# Review of a minibinder against a Streptomyces DUF4429 protein

The target was a DUF4429 domain-containing protein from Streptomyces, and the sequence used may represent one domain of it.

Target sequence: MDIQVKGVLGTISYDGEWVTITKAPVGPKPAPVRIRAADITGTRFKAGSLLMHGYVQFVLPGSLAAGEKSGLTHGGRPPYEDPHSLSIPRKSNDAAEKLIAAVEQARS

Starting minibinder, 94 residues: SEETLRIKKAMIADLRRIVRAYKRTRSRDRMVRALRRLRRKYDAVDDNDFKNELEAILTSPRRDRLLIDVYNFVLEYFGGDAEEVLEDLRELLQ

The two are predicted to dock like this:
């Protein structure tokens, strides 16, 4: 049974082993990105609010998020081009939390 | 809350005014100055990612990327709630 998160111009799904990030920008549609939960070294989540969107980001070995530490711009929002993240509206917060919890449980 | 939605509408209106002024002036320096005024106006917003990313745009030496950076910022933070701003920016980016 898949958990699905609807984001800004894309979706994230989790089937119990694989996270799939599908982006649907205007123009050419890139291939879905698939990430095995066992390969994820961390997750970052910012809840969407009434004011602004939040995001979900998966951290992989050797990714920029793994190398980011304290500093003026560290811990900031993933850039738009990051293939392992997706912006989410407030209404997707609960689904994002459920998906992240399932991924974290599968990793432990 | 009503206050949060009022702030959002004001922010989007300010962004729209800034982009439309750029359509007339084609001055990146004036756009940066206007965005810095916006950054100060909304300094009380409790969202450090928003403030840090806007500051990164304002201090970037890559003025040739200013419009693309602003487009991505508006899309990522506001999405369809700011569609008129996004449309104006898409026209500028053609």
């Amino acid at each position: 049974m898949d958990i699905q998160v609807k984001g800004v111009l894309g979706t994230i799904s989790y089937d119990g082993e694989w996270v799939t990030i599908t982006k649907a920008p205007v123009g050419p549609k890139p291939a879905p990105v698939r990430i095995r939960a066992a390969d994820i070294t961390g997750t970052r989540f910012k809840a969407g609010s009434l004011l602004m969107h939040g995001y979900v980001q998966f951290v992989l070995p050797g990714s920029l998020a793994a190398g980011e530490k304290s500093g003026l711009t560290h811990g900031g929002r993933p850039p738009y081009e990051d293939p392992h993240s997706l912006s989410i509206p407030r209404k997707s917060n609960d689904a994002a939390e459920k998906l992240i919890a399932a991924v974290e449980q599968a990793r432990s | 809350s009503e206050e949060t939605l009022r702030i959002k509408k004001a922010m989007i209106a300010d962004l729209r005014r800034i982009v439309r002024a750029y359509k007339r002036t084609r001055s990146r320096d004036r756009m940066v100055r206007a965005l810095r005024r916006l950054r100060r106006k909304y300094d009380a917003v409790d969202d450090n990612d928003f403030k840090n990313e806007l500051e990164a745009i304002l201090t970037s030496p890559r003025r040739d990327r200013l419009l693309i950076d602003v487009y991505n910022f508006v899309l990522e933070y506001f999405g369809g709630d700011a569609e008129e701003v996004l449309e104006d920016l898409r026209e500028l980016l053609q």

The site lay mostly on the target's loops. It included a hydrophobic stretch at L50, L51 and M52, followed by H53, and further nonpolar surface at V8, L9 and Y80. Target K46, on a strand, and R77, in a loop, supplied positive charge. All structures and binding outcomes here were computed, and none was measured. Each round made substitutions in the incumbent, the best design up to that point.

1. K8->G, in helix 1, seemed to hurt predicted binding, and the starting design stayed. The lysine had rested against target L51 and hydrogen-bonded to the backbone of L50. Glycine has no side chain for either job and tends to loosen helices, which may explain why the variant could not be placed reliably.

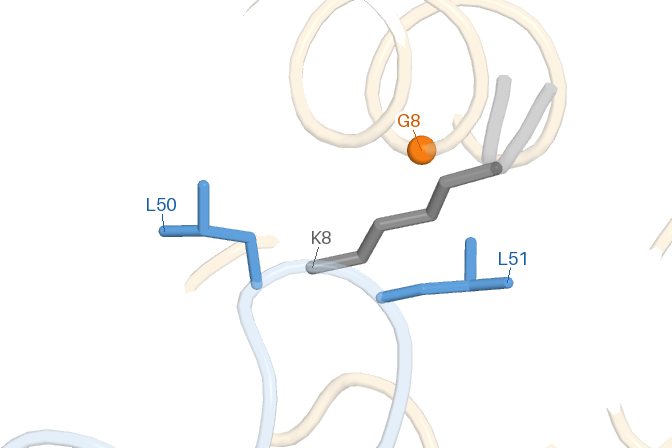
K8->G beside target L50 and L51, with the old side chain gray, the new one orange and target residues blue. Dashes in these pictures mark polar contacts in a single prediction; a bond that most other predictions lack is treated as absent in the text.

2. Judged against the incumbent, the Y77->R variant had a looser predicted hold and was dropped. The helix 4 tyrosine had lain against target M52 and R77, with a main-chain hydrogen bond to H53. No dependable pose emerged, plausibly because the substitution removed an aromatic surface and brought positive charge toward the target's own arginine.

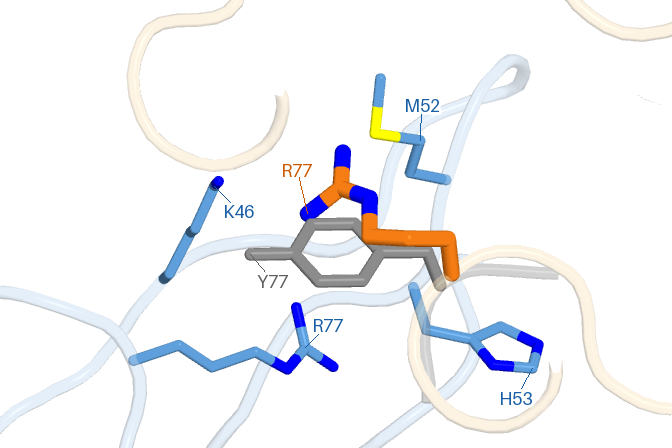
Y77->R, laid onto the earlier design's pose, with target K46, M52, H53 and R77.

3. The binder bearing V45->Y and D49->Q underperformed the incumbent in the prediction. Loop residue V45 had grazed target L51 and M52, while D49 in helix 3 had formed a salt bridge with target K46. The variant's placement was uncertain, and either the added bulk or the lost charge could have been responsible.

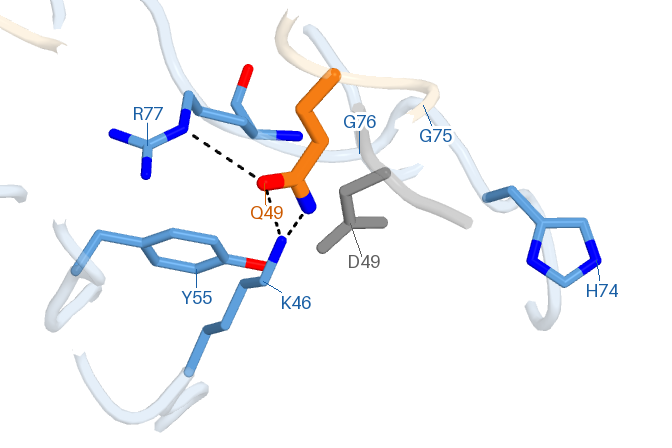
D49->Q with target K46, Y55 and H74 through R77.

4. T4->A with E76->S appeared to help predicted binding greatly, and both were carried forward. In helix 1, alanine only brushed target L50 and L51, where threonine had packed. In helix 4, serine gave up glutamate's salt bridge to target R77 and its contact with Y80, and the backbone hydrogen bonding moved from target H53 and R77 to R77 and S87. Binder F78 gained a backbone hydrogen bond to target H53. Smaller side chains may have let the binder seat better, but neither substitution was tested alone.

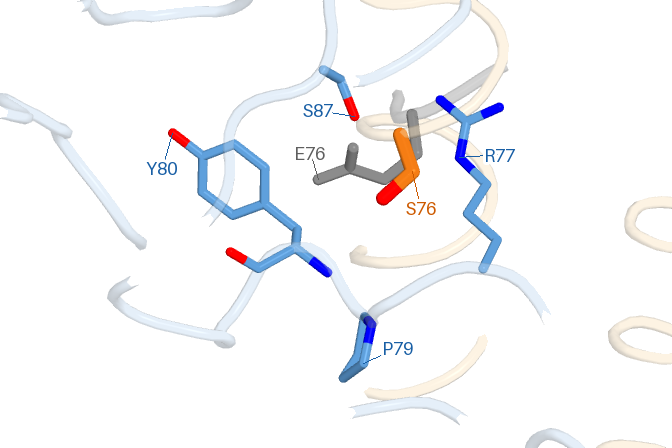
E76->S with target R77, P79, Y80 and S87.

5. Against the new incumbent, the N72->D variant's modelled hold was far looser. The helix 4 asparagine had packed against target Y80 and hydrogen-bonded to E81. Aspartate is similar in shape, but probably replaced a hydrogen-bond donor with a charge that repelled that glutamate. No convincing pose remained.

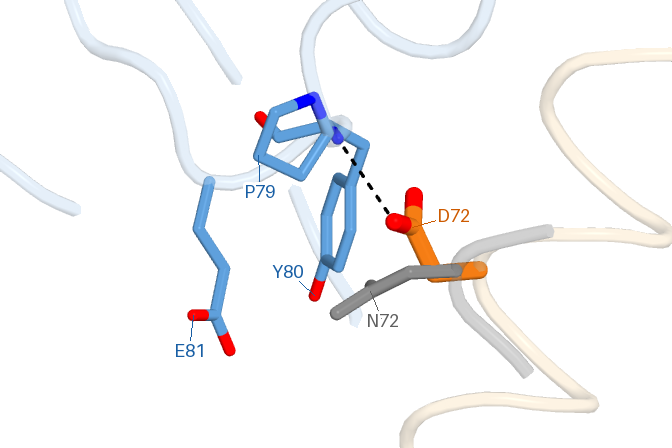
N72->D with target P79, Y80 and E81.

6. The binder carrying D47->S and S76->Q was predicted to fall far short of the incumbent. Loop residue D47 had paired with target K46 and leaned on M52, while binder S76 had made backbone hydrogen bonds to target R77 and S87. The complex was not confidently modelled, and the lost charge could not be separated from the longer side chain at 76.

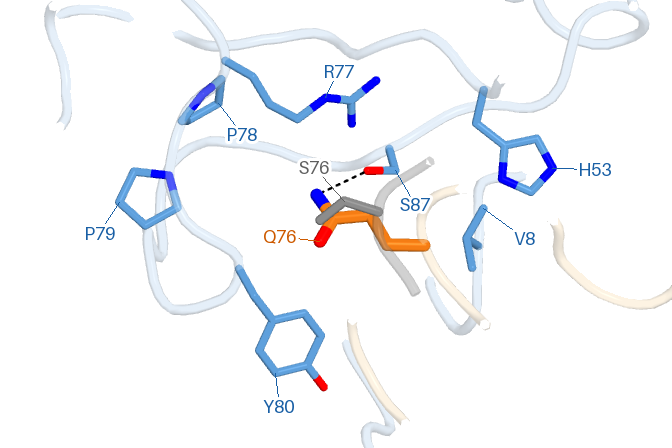
S76->Q with target V8, H53, R77 through Y80 and S87.

7. L5->G with L75->R seemed to damage predicted binding severely. Binder L5 in helix 1 had touched target L50, and L75 in helix 4 had nestled against target V8, L9 and Y80. Stripping one nonpolar contact and putting a charge into another were both plausible costs, though there was no reliable pose to inspect.

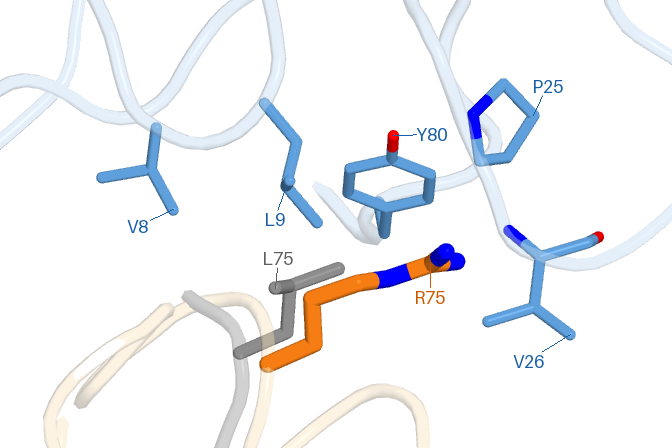
L75->R with target V8, L9, P25, V26 and Y80.

8. With A4->D and G80->E, the computed hold was firmer, and this variant became the incumbent. Aspartate packed against target L50 and L51, which alanine had only skimmed. In helix 5, glutamate just reached target H53, where glycine had made no lasting contact. Fuller packing or a steadier helix could account for the gain.

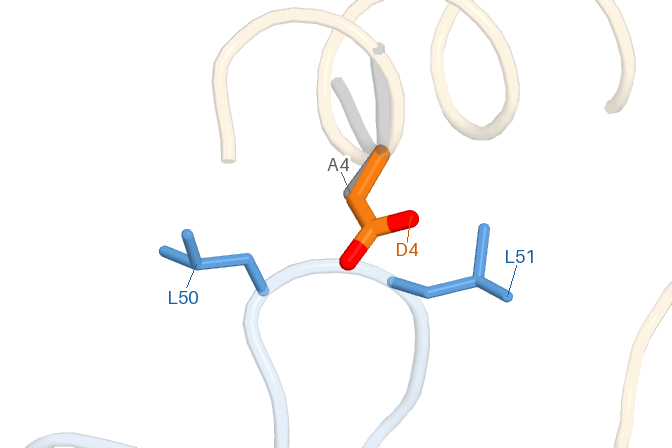
A4->D with target L50 and L51.

9. The binder bearing L75->V and G79->L underperformed the incumbent by a wide predicted margin. Binder L75 had covered target V8, L9 and Y80, and loop residue G79 had grazed target V8 and H53. No trustworthy pose resulted. Valine shortens the reach at 75, while leucine may have crowded a turn suited to glycine.

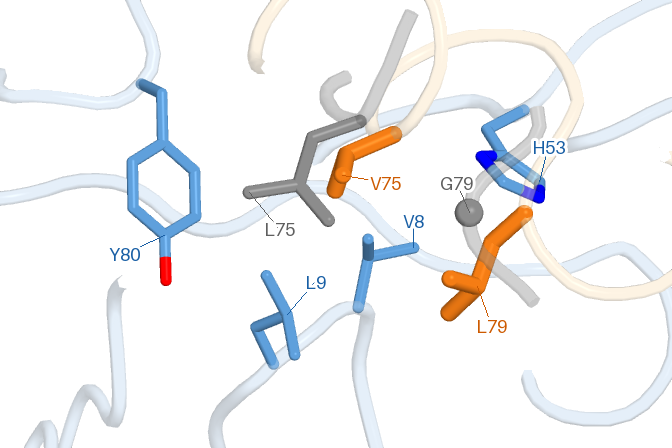
L75->V and G79->L with target V8, L9, H53 and Y80.

10. D47->P looked very harmful to predicted binding. Proline kept no stable target contact, and neighboring binder D46 took over both the salt bridge to target K46 and the packing on M52. Binder D4, M11 and F78 also lost interactions with target L50, L51 and H53, respectively. The rigid proline may have reshaped the loop enough to disturb the wider interface.

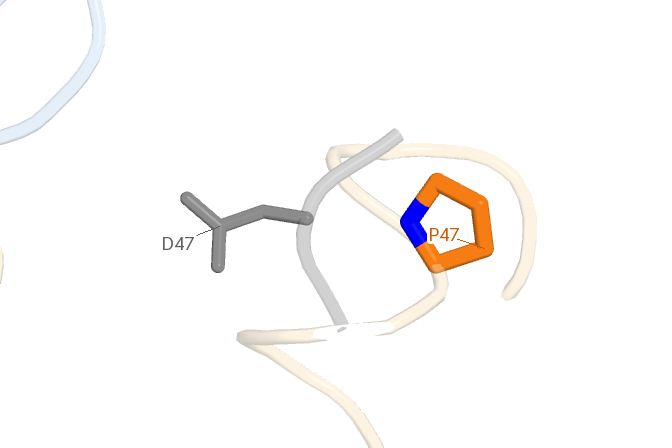
D47->P, with the old binder laid onto the new pose and no target residue close enough to draw.

11. Judged against the incumbent, the variant with L75->A and Y77->P had a much looser predicted hold. Alanine removed most of the side chain that had met target V8, L9 and Y80. Proline removed the ring that had met target M52 and R77, and may have distorted helix 4. Either could explain the lack of a credible pose.

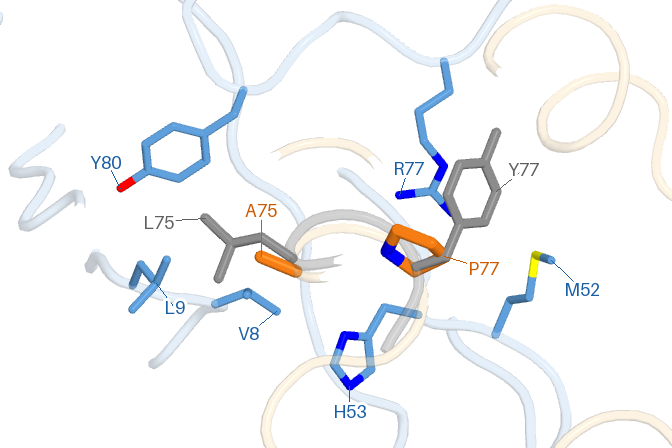
Y77->P and L75->A with target V8, L9, M52, H53, R77 and Y80.

12. The binder bearing L75->V alone was computed to underperform the incumbent. Valine still contacted target V8, L9 and Y80, so the contacts did not explain the loss. Its shorter reach or weaker helix preference might. The steeper fall in round 9 suggested an added cost from G79->L.

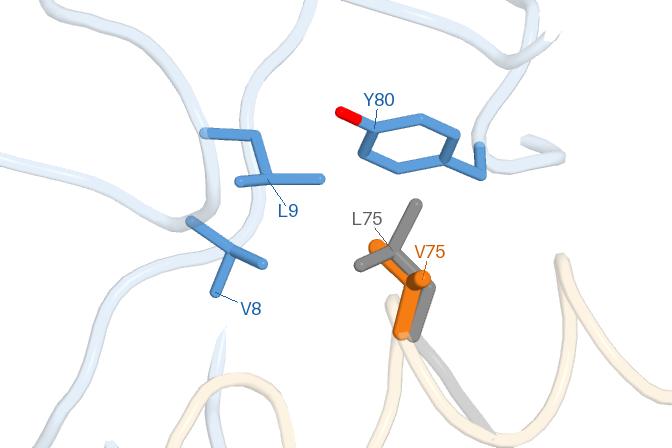
L75->V with target V8, L9 and Y80.

13. F78->S, in helix 4, seemed to hurt predicted binding badly. Phenylalanine had rested on target M52, with a backbone hydrogen bond to H53. In a shifted pose, serine hydrogen-bonded to the target backbone at L50 and L51 and touched L51 and M52. Binder K8 and D47 gained contacts, but D4, L5 and I7 lost packing on the two target leucines. The new polar bonds apparently could not make up for the lost ring and helix 1 packing.

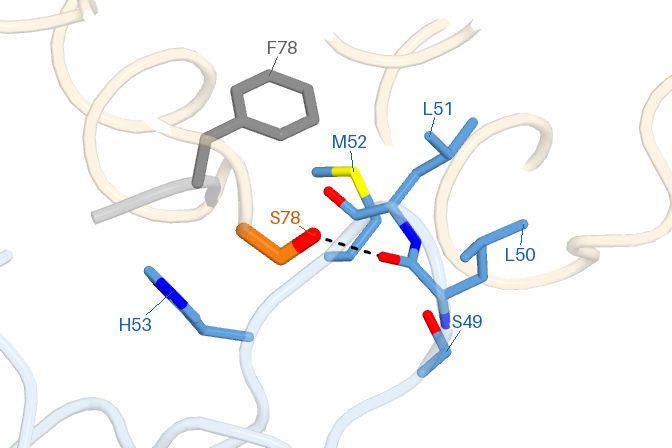
F78->S with target S49 through H53.

14. With L5->E and D49->E, the modelled grip was far weaker than the incumbent's. Binder L5 had contacted target L50, and D49 by this stage lay against target R77. The variant had no well-defined pose. A charge beside the target leucine was one possible cause, and the longer acid at 49 another.

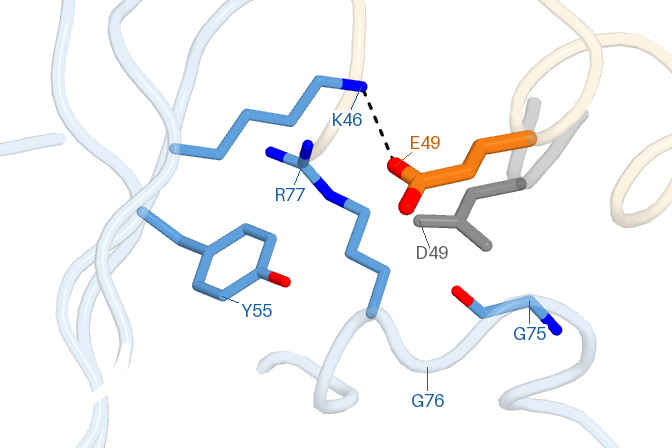
D49->E with target K46, Y55, G75, G76 and R77.

15. The binder bearing E53->D outperformed the incumbent in the prediction and replaced it. This helix 3 position made only glancing contact with target R77 both before and after. The side chain became shorter while keeping its charge, and the contacts left the gain unexplained.

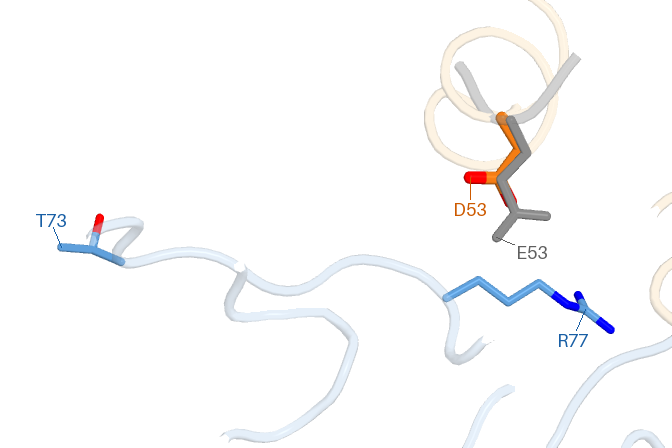
E53->D with target T73 and R77.

16. M11->L with R90->L appeared neutral for predicted binding, and neither was kept. Position 11 in helix 1 lost its packing on target L51, while position 90 in helix 5 came just within reach of target V26. Binder S76 added hydrogen bonds to target R77 and S87, and binder F78 regained contact with target M52. Gains and losses may have cancelled.

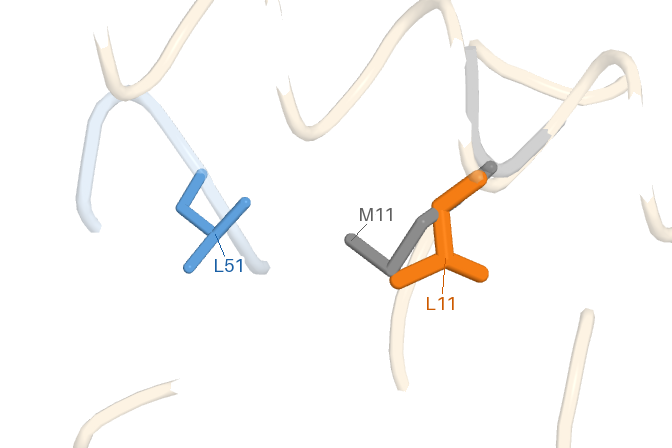
M11->L with target L51.

17. Compared with the incumbent, the D81->Y variant had a looser expected hold. The helix 5 tyrosine packed against target H53, which aspartate had scarcely reached. Binder D49 gained a salt bridge to target K46, but binder D4 lost its packing on target L50. The added contacts may have come at the expense of helix 1's fit.

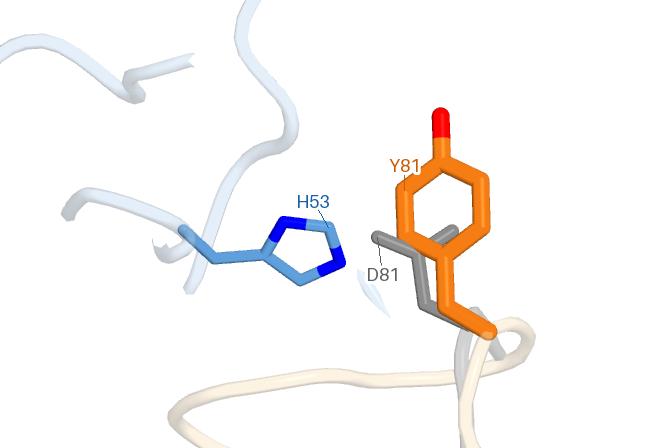
D81->Y with target H53.

18. The binder carrying F50->G and D53->T was predicted to perform far below the incumbent. In helix 3, F50 had pressed against target M52, and D53 had lightly touched target R77. No pose could be assigned with confidence. Trading an aromatic ring for glycine probably cost packing and helix stability, although the threonine may also have contributed.

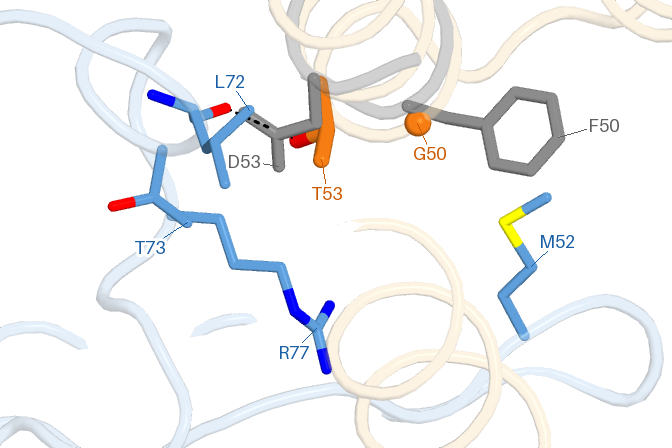
D53->T and F50->G with target M52, L72, T73 and R77.

The best design overall came from round 15 and differed from the start by T4->D, E53->D, E76->S and G80->E. It ranked far above the start, with a confidently predicted interface.

Final sequence: SEEDLRIKKAMIADLRRIVRAYKRTRSRDRMVRALRRLRRKYDAVDDNDFKNDLEAILTSPRRDRLLIDVYNFVLSYFGEDAEEVLEDLRELLQ

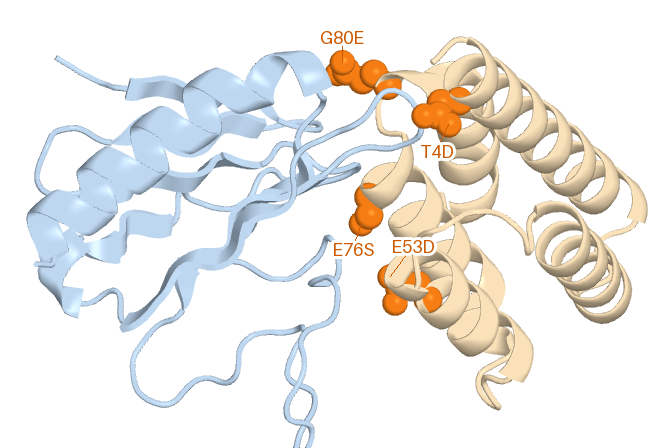
The final complex, with the target pale blue, the binder pale orange and side chains that differ from the start as orange spheres.

The predictions favored a binder that covered both nonpolar parts of the site. Helix 1 met target L50 and L51 through D4, L5, I7, K8 and M11, while the binder's aromatic F50 and Y77 met target M52. Binder L75 suited target V8, L9 and Y80 better than valine did. Single substitutions also supported keeping lysine at 8, tyrosine at 77 and phenylalanine at 78, whereas the evidence for L5 and F50 came only from pairs.

Among polar positions, the predictions favored aspartate at 47 facing target K46, a neutral amide at 72 facing target E81, and the shorter acid at 53. Serine at 76, aspartate at 4 and glutamate at 80 each arrived in a favorable pair. The changes to avoid, by the same predictions, were negative charge at 72, arginine at 77, proline at 47, tyrosine at 81 and the trimming of large interface side chains, even where new hydrogen bonds appeared in exchange.